The target was putative U-box domain-containing protein 13 from Cocos nucifera, possibly a single domain of it, with the sequence: MLGAIPPLVGMLDSPDIDFQISALYALLILGIGNDLNKVAVVKAGAVHKMLSLIELGSSLLVSEAIIVNFLGLTALDSNKPIIGSSGAIPFLVGAFKNPSATARGGGSSQARHDALQALFNLSIAAANTPTSSMPTSSPAS

The site was mostly helical. It combined hydrophobic and aromatic residues, including Y25, I29, L61 and V68, with the acidic D18, E64 and D114, while loops contributed I32 and R104.

The starting design was an 88-residue minibinder with no reliably predicted position on the target: VIDKLFRELKAAVERLKAAAERIRDAKDDEEQRAAVVEFLLAFAEAHRLYRELEELAPHKLSPDEQEELDRAYTDMYNIARDLVKKAR

Structure prediction before any mutation:
Amino acid sequence: MLGAIPPLVGMLDSPDIDFQISALYALLILGIGNDLNKVAVVKAGAVHKMLSLIELGSSLLVSEAIIVNFLGLTALDSNKPIIGSSGAIPFLVGAFKNPSATARGGGSSQARHDALQALFNLSIAAANTPTSSMPTSSPAS
Amino acid sequence: VIDKLFRELKAAVERLKAAAERIRDAKDDEEQRAAVVEFLLAFAEAHRLYRELEELAPHKLSPDEQEELDRAYTDMYNIARDLVKKAR
């Protein structure tokens, strides 16, 4: 499974939305319950590539797949400082605050919740690391 | 043609759900790997069908068909999302 991660991360460079989405969900699934895979996904540069897709004006489908990938990757403590310093926080804050960016009904509601949960995960790393603090988002109990 | 695409999409989403349950319930790496492959295959098929219907949506889908398409997307997203939340 680790051997598949670098090629999948490389597929995020594709201009083809179908390849982007397939790669995003493959990376998500490979990371489920597998801390080594979560490390490998970040080490292969997935965070930077996902943020680049957002900068290029990614579709709602791609943006929501990116949000859930950040949720999955931030479940691992060692990834939190890397993701927290990457520029993902402004994106996740924007995703939480701007529901019209995800024009779908139930899906956009879930994506907002997932963005908030990812921000909460990052704030736990800040509590364990002296180097940063989270934006003003409130954790849900 | 549209009805057939929706039936195939629904079937693919059901396979996706079943594969997600197998990932969650896998007891060893071999079983997990097999379930992951099934998940990715079902996801690719569901996503292809979703995209094919989405290209029709602005002009050729009724409001009810558009809502059904949106529900299918929501189901795909939630299936993957629930795996992430439960696997913590």
């Amino acid at each position: 499974m680790l051997g598949a991660i670098p090629p999948l991360v490389g597929m995020l460079d594709s201009p083809d939305i179908d390849f982007q989405i397939s790669a995003l969900y493959a990376l998500l699934i490979l990371g489920i319950g597998n801390d080594l895979n979560k490390v490998a996904v970040v080490k292969a540069g997935a965070v930077h590539k996902m943020l680049s897709l957002i900068e290029l004006g990614s579709s709602l489908l791609v943006s929501e797949a990116i949000i859930v990938n950040f949720l999955g990757l931030t479940a691992l403590d060692s990834n939190k400082p890397i993701i927290g310093s990457s520029g993902a926080i402004p994106f996740l804050v924007g995703a939480f605050k701007n529901p019209s960016a995800t024009a779908r009904g139930g899906g956009s509601s879930q994506a907002r919740h997932d963005a908030l949960q990812a921000l909460f995960n990052l704030s736990i790393a800040a509590a364990n690391t002296p180097t940063s603090s989270m934006p003003t988002s409130s954790p849900a109990s | 043609v549209i009805d057939k695409l929706f039936r195939e999409l629904k079937a693919a989403v059901e396979r996706l759900k079943a594969a997600a349950e197998r990932i969650r319930d896998a007891k060893d790496d071999e079983e997990q790997r097999a379930a992951v492959v099934e998940f990715l295959l079902a996801f690719a098929e569901a996503h292809r069908l979703y995209r094919e219907l989405e290209e029709l949506a602005p002009h050729k889908l009724s409001p009810d068909e558009q809502e059904e398409l949106d529900r299918a997307y929501t189901d795909m997203y939630n299936i993957a999302r629930d795996l992430v939340k439960k696997a913590r």

All structures and outcomes were computed, and none was confirmed by experiment. Each variant was made from the best design so far, called the template, and compared with it.

The binder carrying Y73A, in helix 3, was predicted to underperform the template. Neither the tyrosine nor the alanine form could be placed with confidence, so contacts could not explain the decline. The edit was discarded.

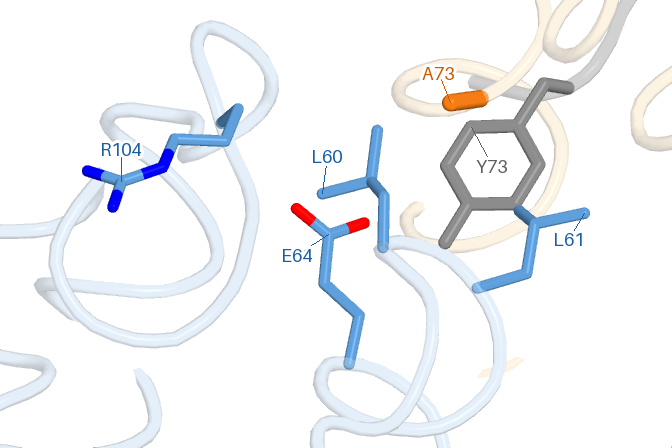
Binder edit Y73A is shown with the old side chain in gray, the new one in orange, and target L60, L61, E64 and R104 in blue. The close-ups each come from a single predicted structure, whose polar contacts are dashed; the description keeps to bonds found in a majority of the models.

The F43H form was predicted to grip the target far more tightly and became the template. The binder now adopted a well-defined pose, with H43 in helix 2 resting against target Y25. Histidine keeps a flat ring but is smaller and more polar than phenylalanine, which may have suited the partly polar tyrosine.

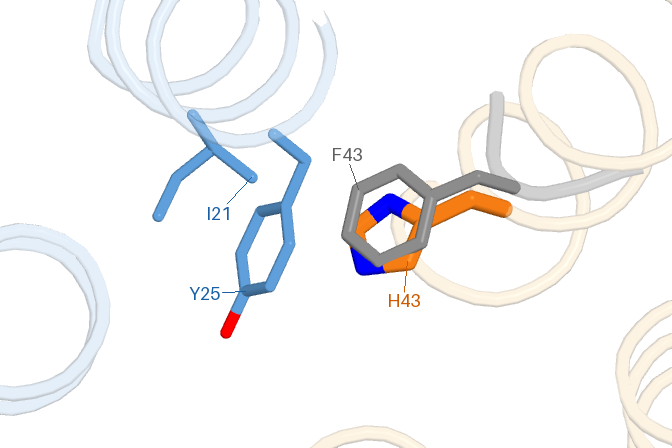
Binder edit F43H is shown with target I21 and Y25.

Grafting Y77H onto the template loosened its predicted grip. In helix 3, Y77 had lain against target E64, V68, Q110 and A111 and hydrogen-bonded to D114. Histidine instead met target Y25 and L61 in a shifted pose. Binder I23 and Q32 gained contacts, while V36, L40 and Y50 lost packing. The longer reach of tyrosine probably helped hold the original orientation.

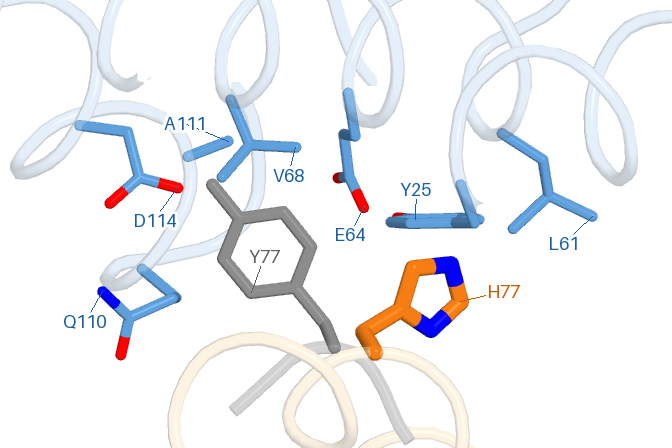
Binder edit Y77H is shown with target Y25, L61, E64, V68, Q110, A111 and D114.

Against the template, R81K was predicted to be far worse. The helix 3 arginine had packed against target Q110 and D114, forming a salt bridge with the latter. Lysine kept the bridge but exchanged Q110 for V68, and binder T74 lost its hydrogen bond to the backbone of target G107. Positive charge alone was apparently insufficient.

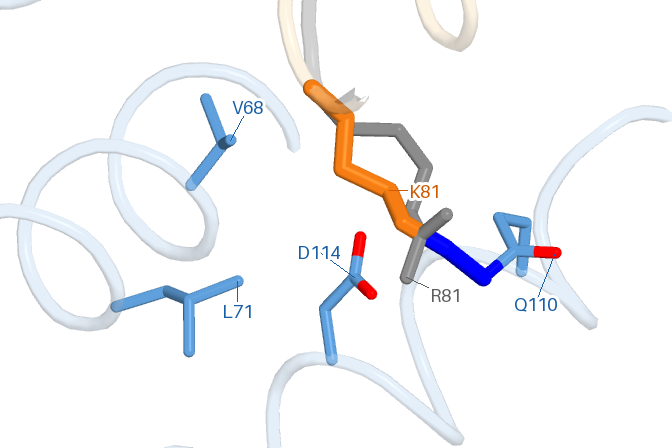
Binder edit R81K is shown with target V68, L71, Q110 and D114.

The variant carrying L83V fell far short of the template in predicted binding. L83 in helix 3 had contacted target I32, whereas valine left the binder without a dependable pose. The shorter, beta-branched side chain may have failed to reach that loop or weakened the helix.

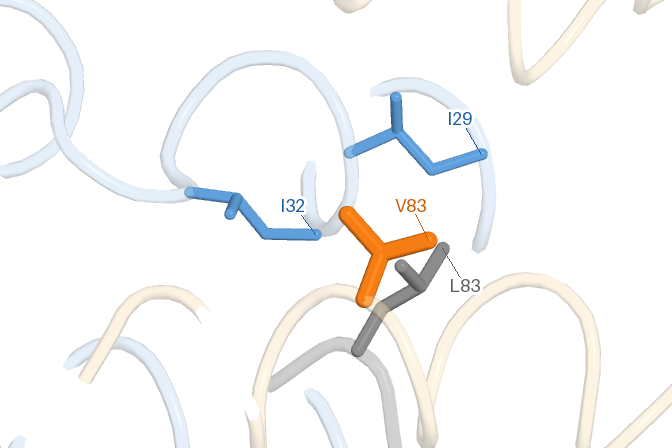
Binder edit L83V is shown with target I29 and I32.

The H47I form was predicted to grip about as tightly as the template, which was retained. H47 in helix 2 had contacted target D18 and I21 and hydrogen-bonded to D18. Isoleucine kept only the I21 contact, while binder T74 gained packing against target G106. Nonpolar packing may have offset the lost bond.

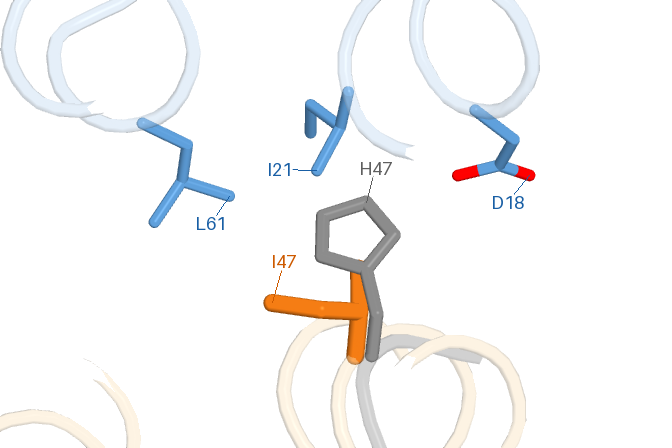
Binder edit H47I is shown with target D18, I21 and L61.

Introducing Y73L greatly loosened the modelled grip. In the template, Y73 in helix 3 lay against target L61 and E64 and hydrogen-bonded to E64. Leucine preserved only the L61 contact, suggesting that this mixed patch favored a ring tipped with a hydroxyl over a purely hydrophobic group.

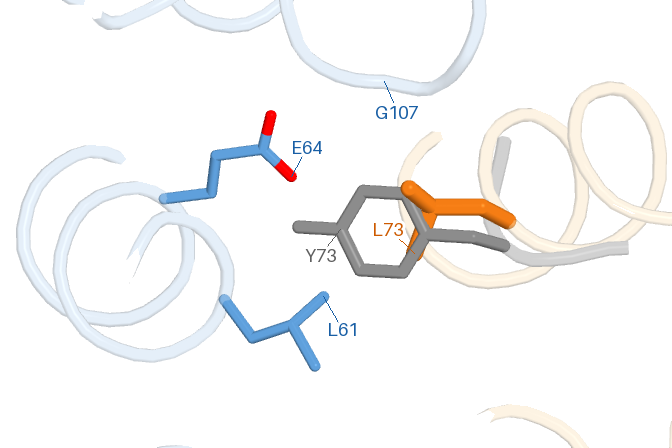
Binder edit Y73L is shown with target L61, E64 and G107.

Compared with the template, R51Q was computed to be worse. R51 in helix 2 had packed against target I17, D18 and L61 and formed a salt bridge with D18. The shorter, neutral glutamine only grazed these residues. New contacts from binder D70 to target R104, a salt bridge, and from binder T74 to target G106 evidently did not compensate.

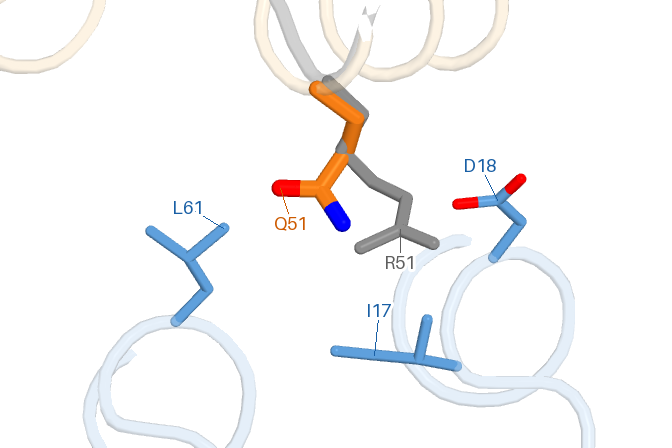
Binder edit R51Q is shown with target I17, D18 and L61.

The binder carrying L40F was predicted to underperform the template by a wide margin. L40 in helix 2 had sat against target A26, and with phenylalanine the pose became uncertain. The close approach to a small alanine may have left no room for a rigid ring.

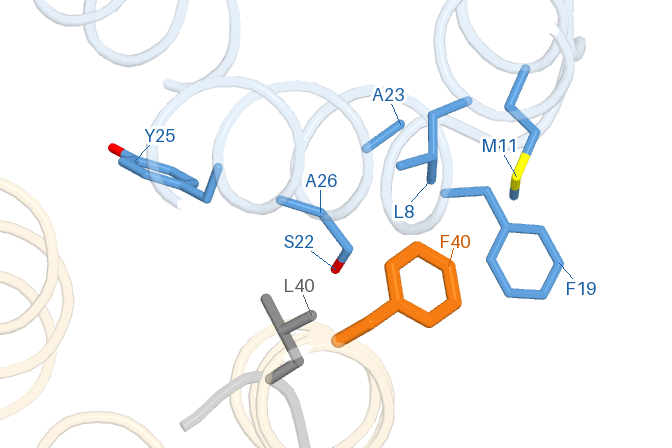
Binder edit L40F is shown with target residues including S22, A23, Y25 and A26.

The E54K form was expected to hold the target less tightly. E54 in helix 2 had packed against target R104 and formed a salt bridge with it, whereas lysine found no lasting contact. Reversing the charge probably replaced attraction with repulsion.

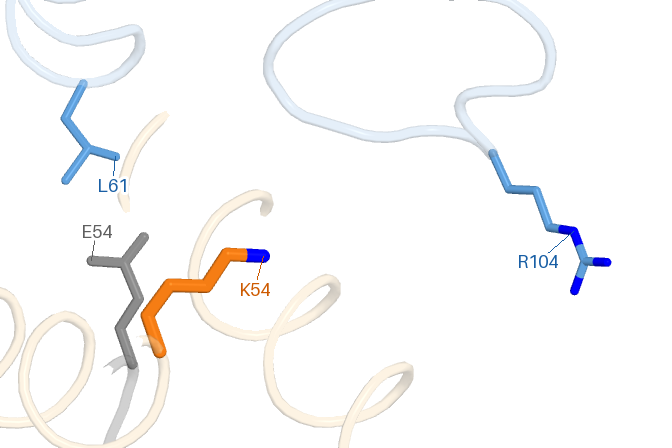
Binder edit E54K is shown with target L61 and R104.

Placing H47S in the template weakened its predicted grip. Serine lost the histidine's hydrogen bond to target D18 and scarcely reached I21, and the salt bridge between binder E54 and target R104 disappeared. Since isoleucine had been tolerated, enough bulk to cover I21 seemed more important than the hydrogen bond.

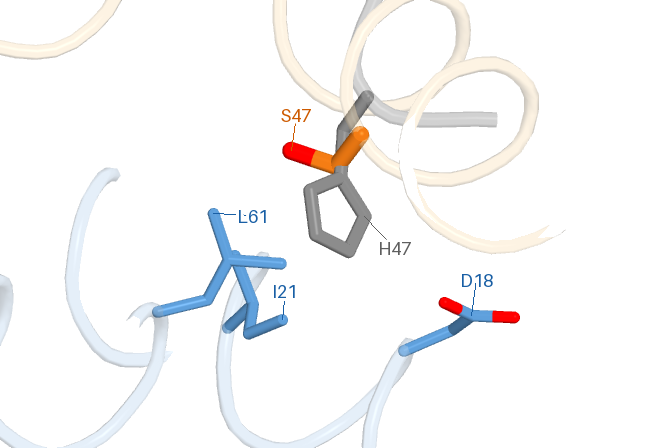
Binder edit H47S is shown with target D18, I21 and L61.

Relative to the template, R81L was predicted to be far worse. Leucine still lay against target Q110 and D114 but could not reproduce the arginine's salt bridge. Together with the lysine result, this suggested that neither packing nor charge sufficed alone.

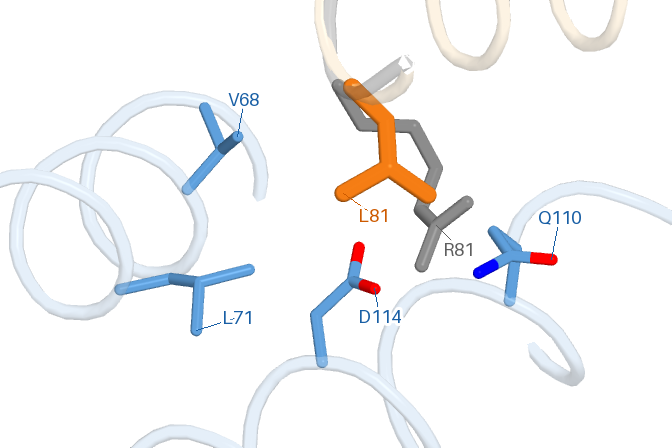
Binder edit R81L is shown with target V68, L71, Q110 and D114.

The variant carrying R51Y fell far below the template in modelled binding. No reliable pose remained, so new contacts could not be assigned. Like glutamine, tyrosine removed the charge that had paired with target D18, and its ring may also have fitted poorly.

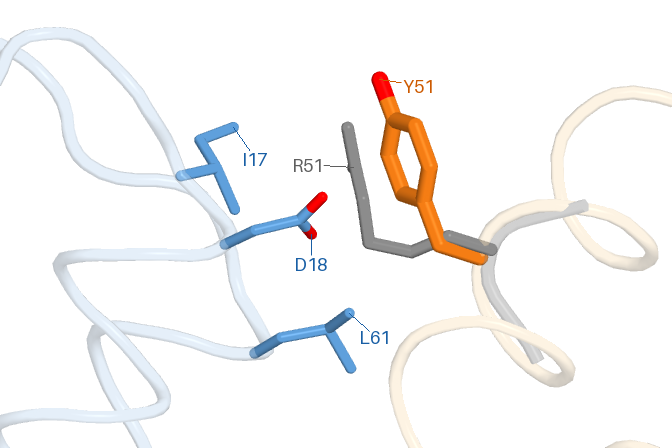
Binder edit R51Y is shown with target I17, D18 and L61.

The H47K form was predicted to grip far less tightly. Lysine maintained contact with target I21 and replaced the histidine's hydrogen bond to D18 with a salt bridge. These seemingly favorable contacts did not explain the loss.

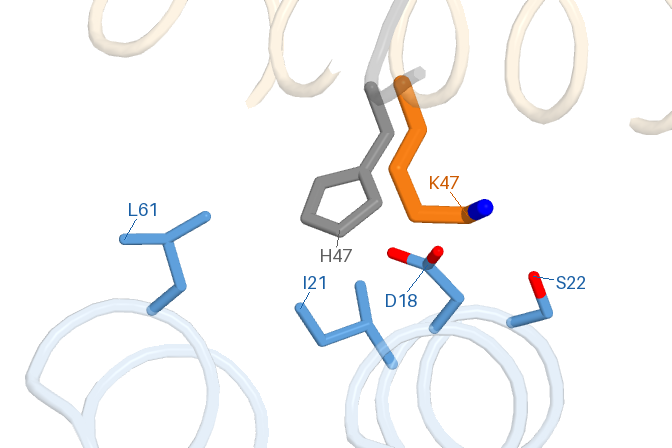
Binder edit H47K is shown with target D18, I21, S22 and L61.

Grafting R81I onto the template loosened its computed grip. Isoleucine touched target V68, L71 and D114, giving up the arginine's salt bridge and Q110 contact. Binder K85 formed a bridge to D114 instead, perhaps explaining why the decline was milder than with leucine. However, binder E54 lost its bridge to target R104, and binder Y77 its packing against target E64.

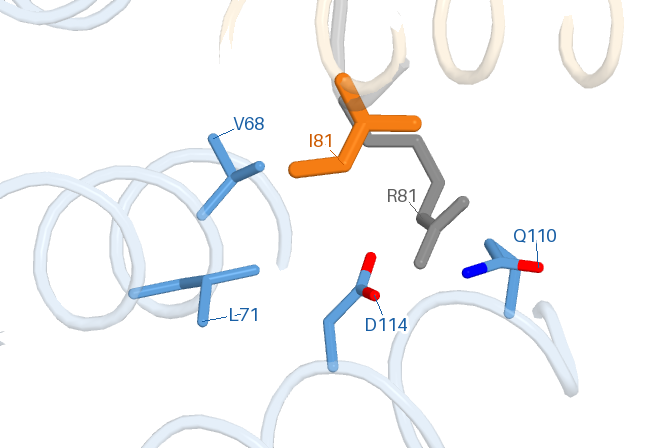
Binder edit R81I is shown with target V68, L71, Q110 and D114.

Against the template, F39Y was predicted to be better, and it was carried forward alongside F43H. Both rings at this helix 2 position rested on target I29, and the added hydroxyl had no evident partner. Binder T74 gained a hydrogen bond to the backbone of target G106, so the benefit may have been indirect.

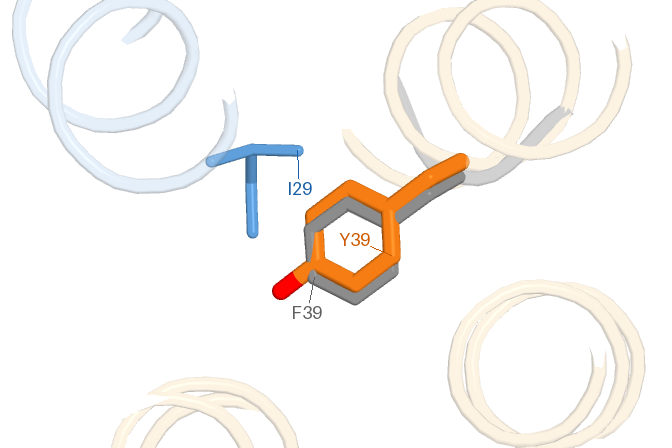
Binder edit F39Y is shown with target I29.

The binder carrying V36K was predicted to outperform the template and replaced it. V36 in helix 2 had contacted only target I29. Lysine lay along I29 and I32 and hydrogen-bonded to the target backbone at I29, L30 and I32. Its hydrocarbon stem probably preserved the packing while its amine reached carbonyls exposed at the end of the target helix. Binder L40 also gained contact with target I29, while binder A87 lost contact with target I32.

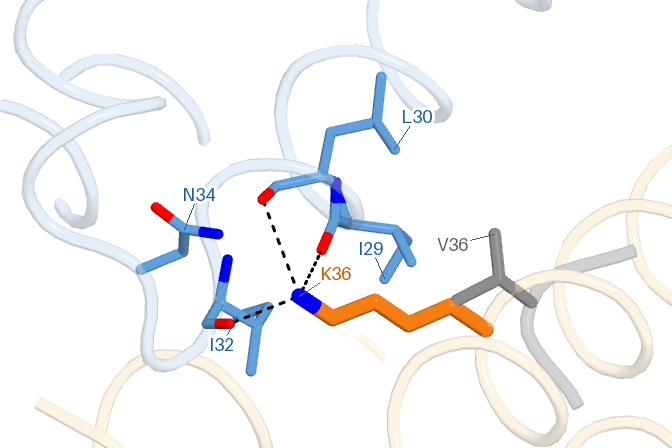
Binder edit V36K is shown with target I29, L30, I32 and N34.

The best design overall combined V36K, F39Y and F43H. It had a confidently modelled interface and was predicted to bind far better than the starting design. Its sequence was: VIDKLFRELKAAVERLKAAAERIRDAKDDEEQRAAKVEYLLAHAEAHRLYRELEELAPHKLSPDEQEELDRAYTDMYNIARDLVKKAR

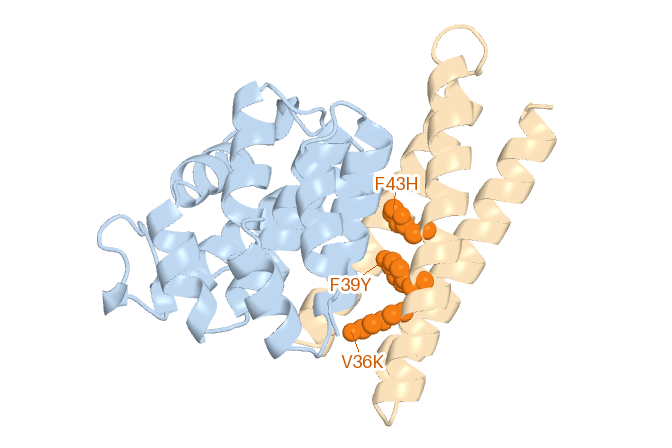
The final complex is shown with the target in pale blue, the binder in pale orange, and the side chains changed by V36K, F39Y and F43H as orange spheres.

Taken together, the predictions favored an interface carried by binder helices 2 and 3. On helix 2, they favored a compact polar ring at position 43 against target Y25, tyrosine at 39 against target I29, and a long hydrogen-bond donor at 36 to reach the target backbone. Position 40 suited leucine, and 47 accepted a medium-sized histidine or isoleucine against target I21. Arginine at 51 and glutamate at 54 complemented target D18 and R104.

On helix 3, the predictions favored tyrosines at 73 and 77, which combined packing with hydrogen bonds to target E64 and D114. They also favored arginine at 81 for target Q110 and D114, and leucine at 83 near target I32. They argued against shortening these four side chains, placing phenylalanine at 40 or 43, removing the charge at 51, reversing it at 54, or using serine or lysine at 47.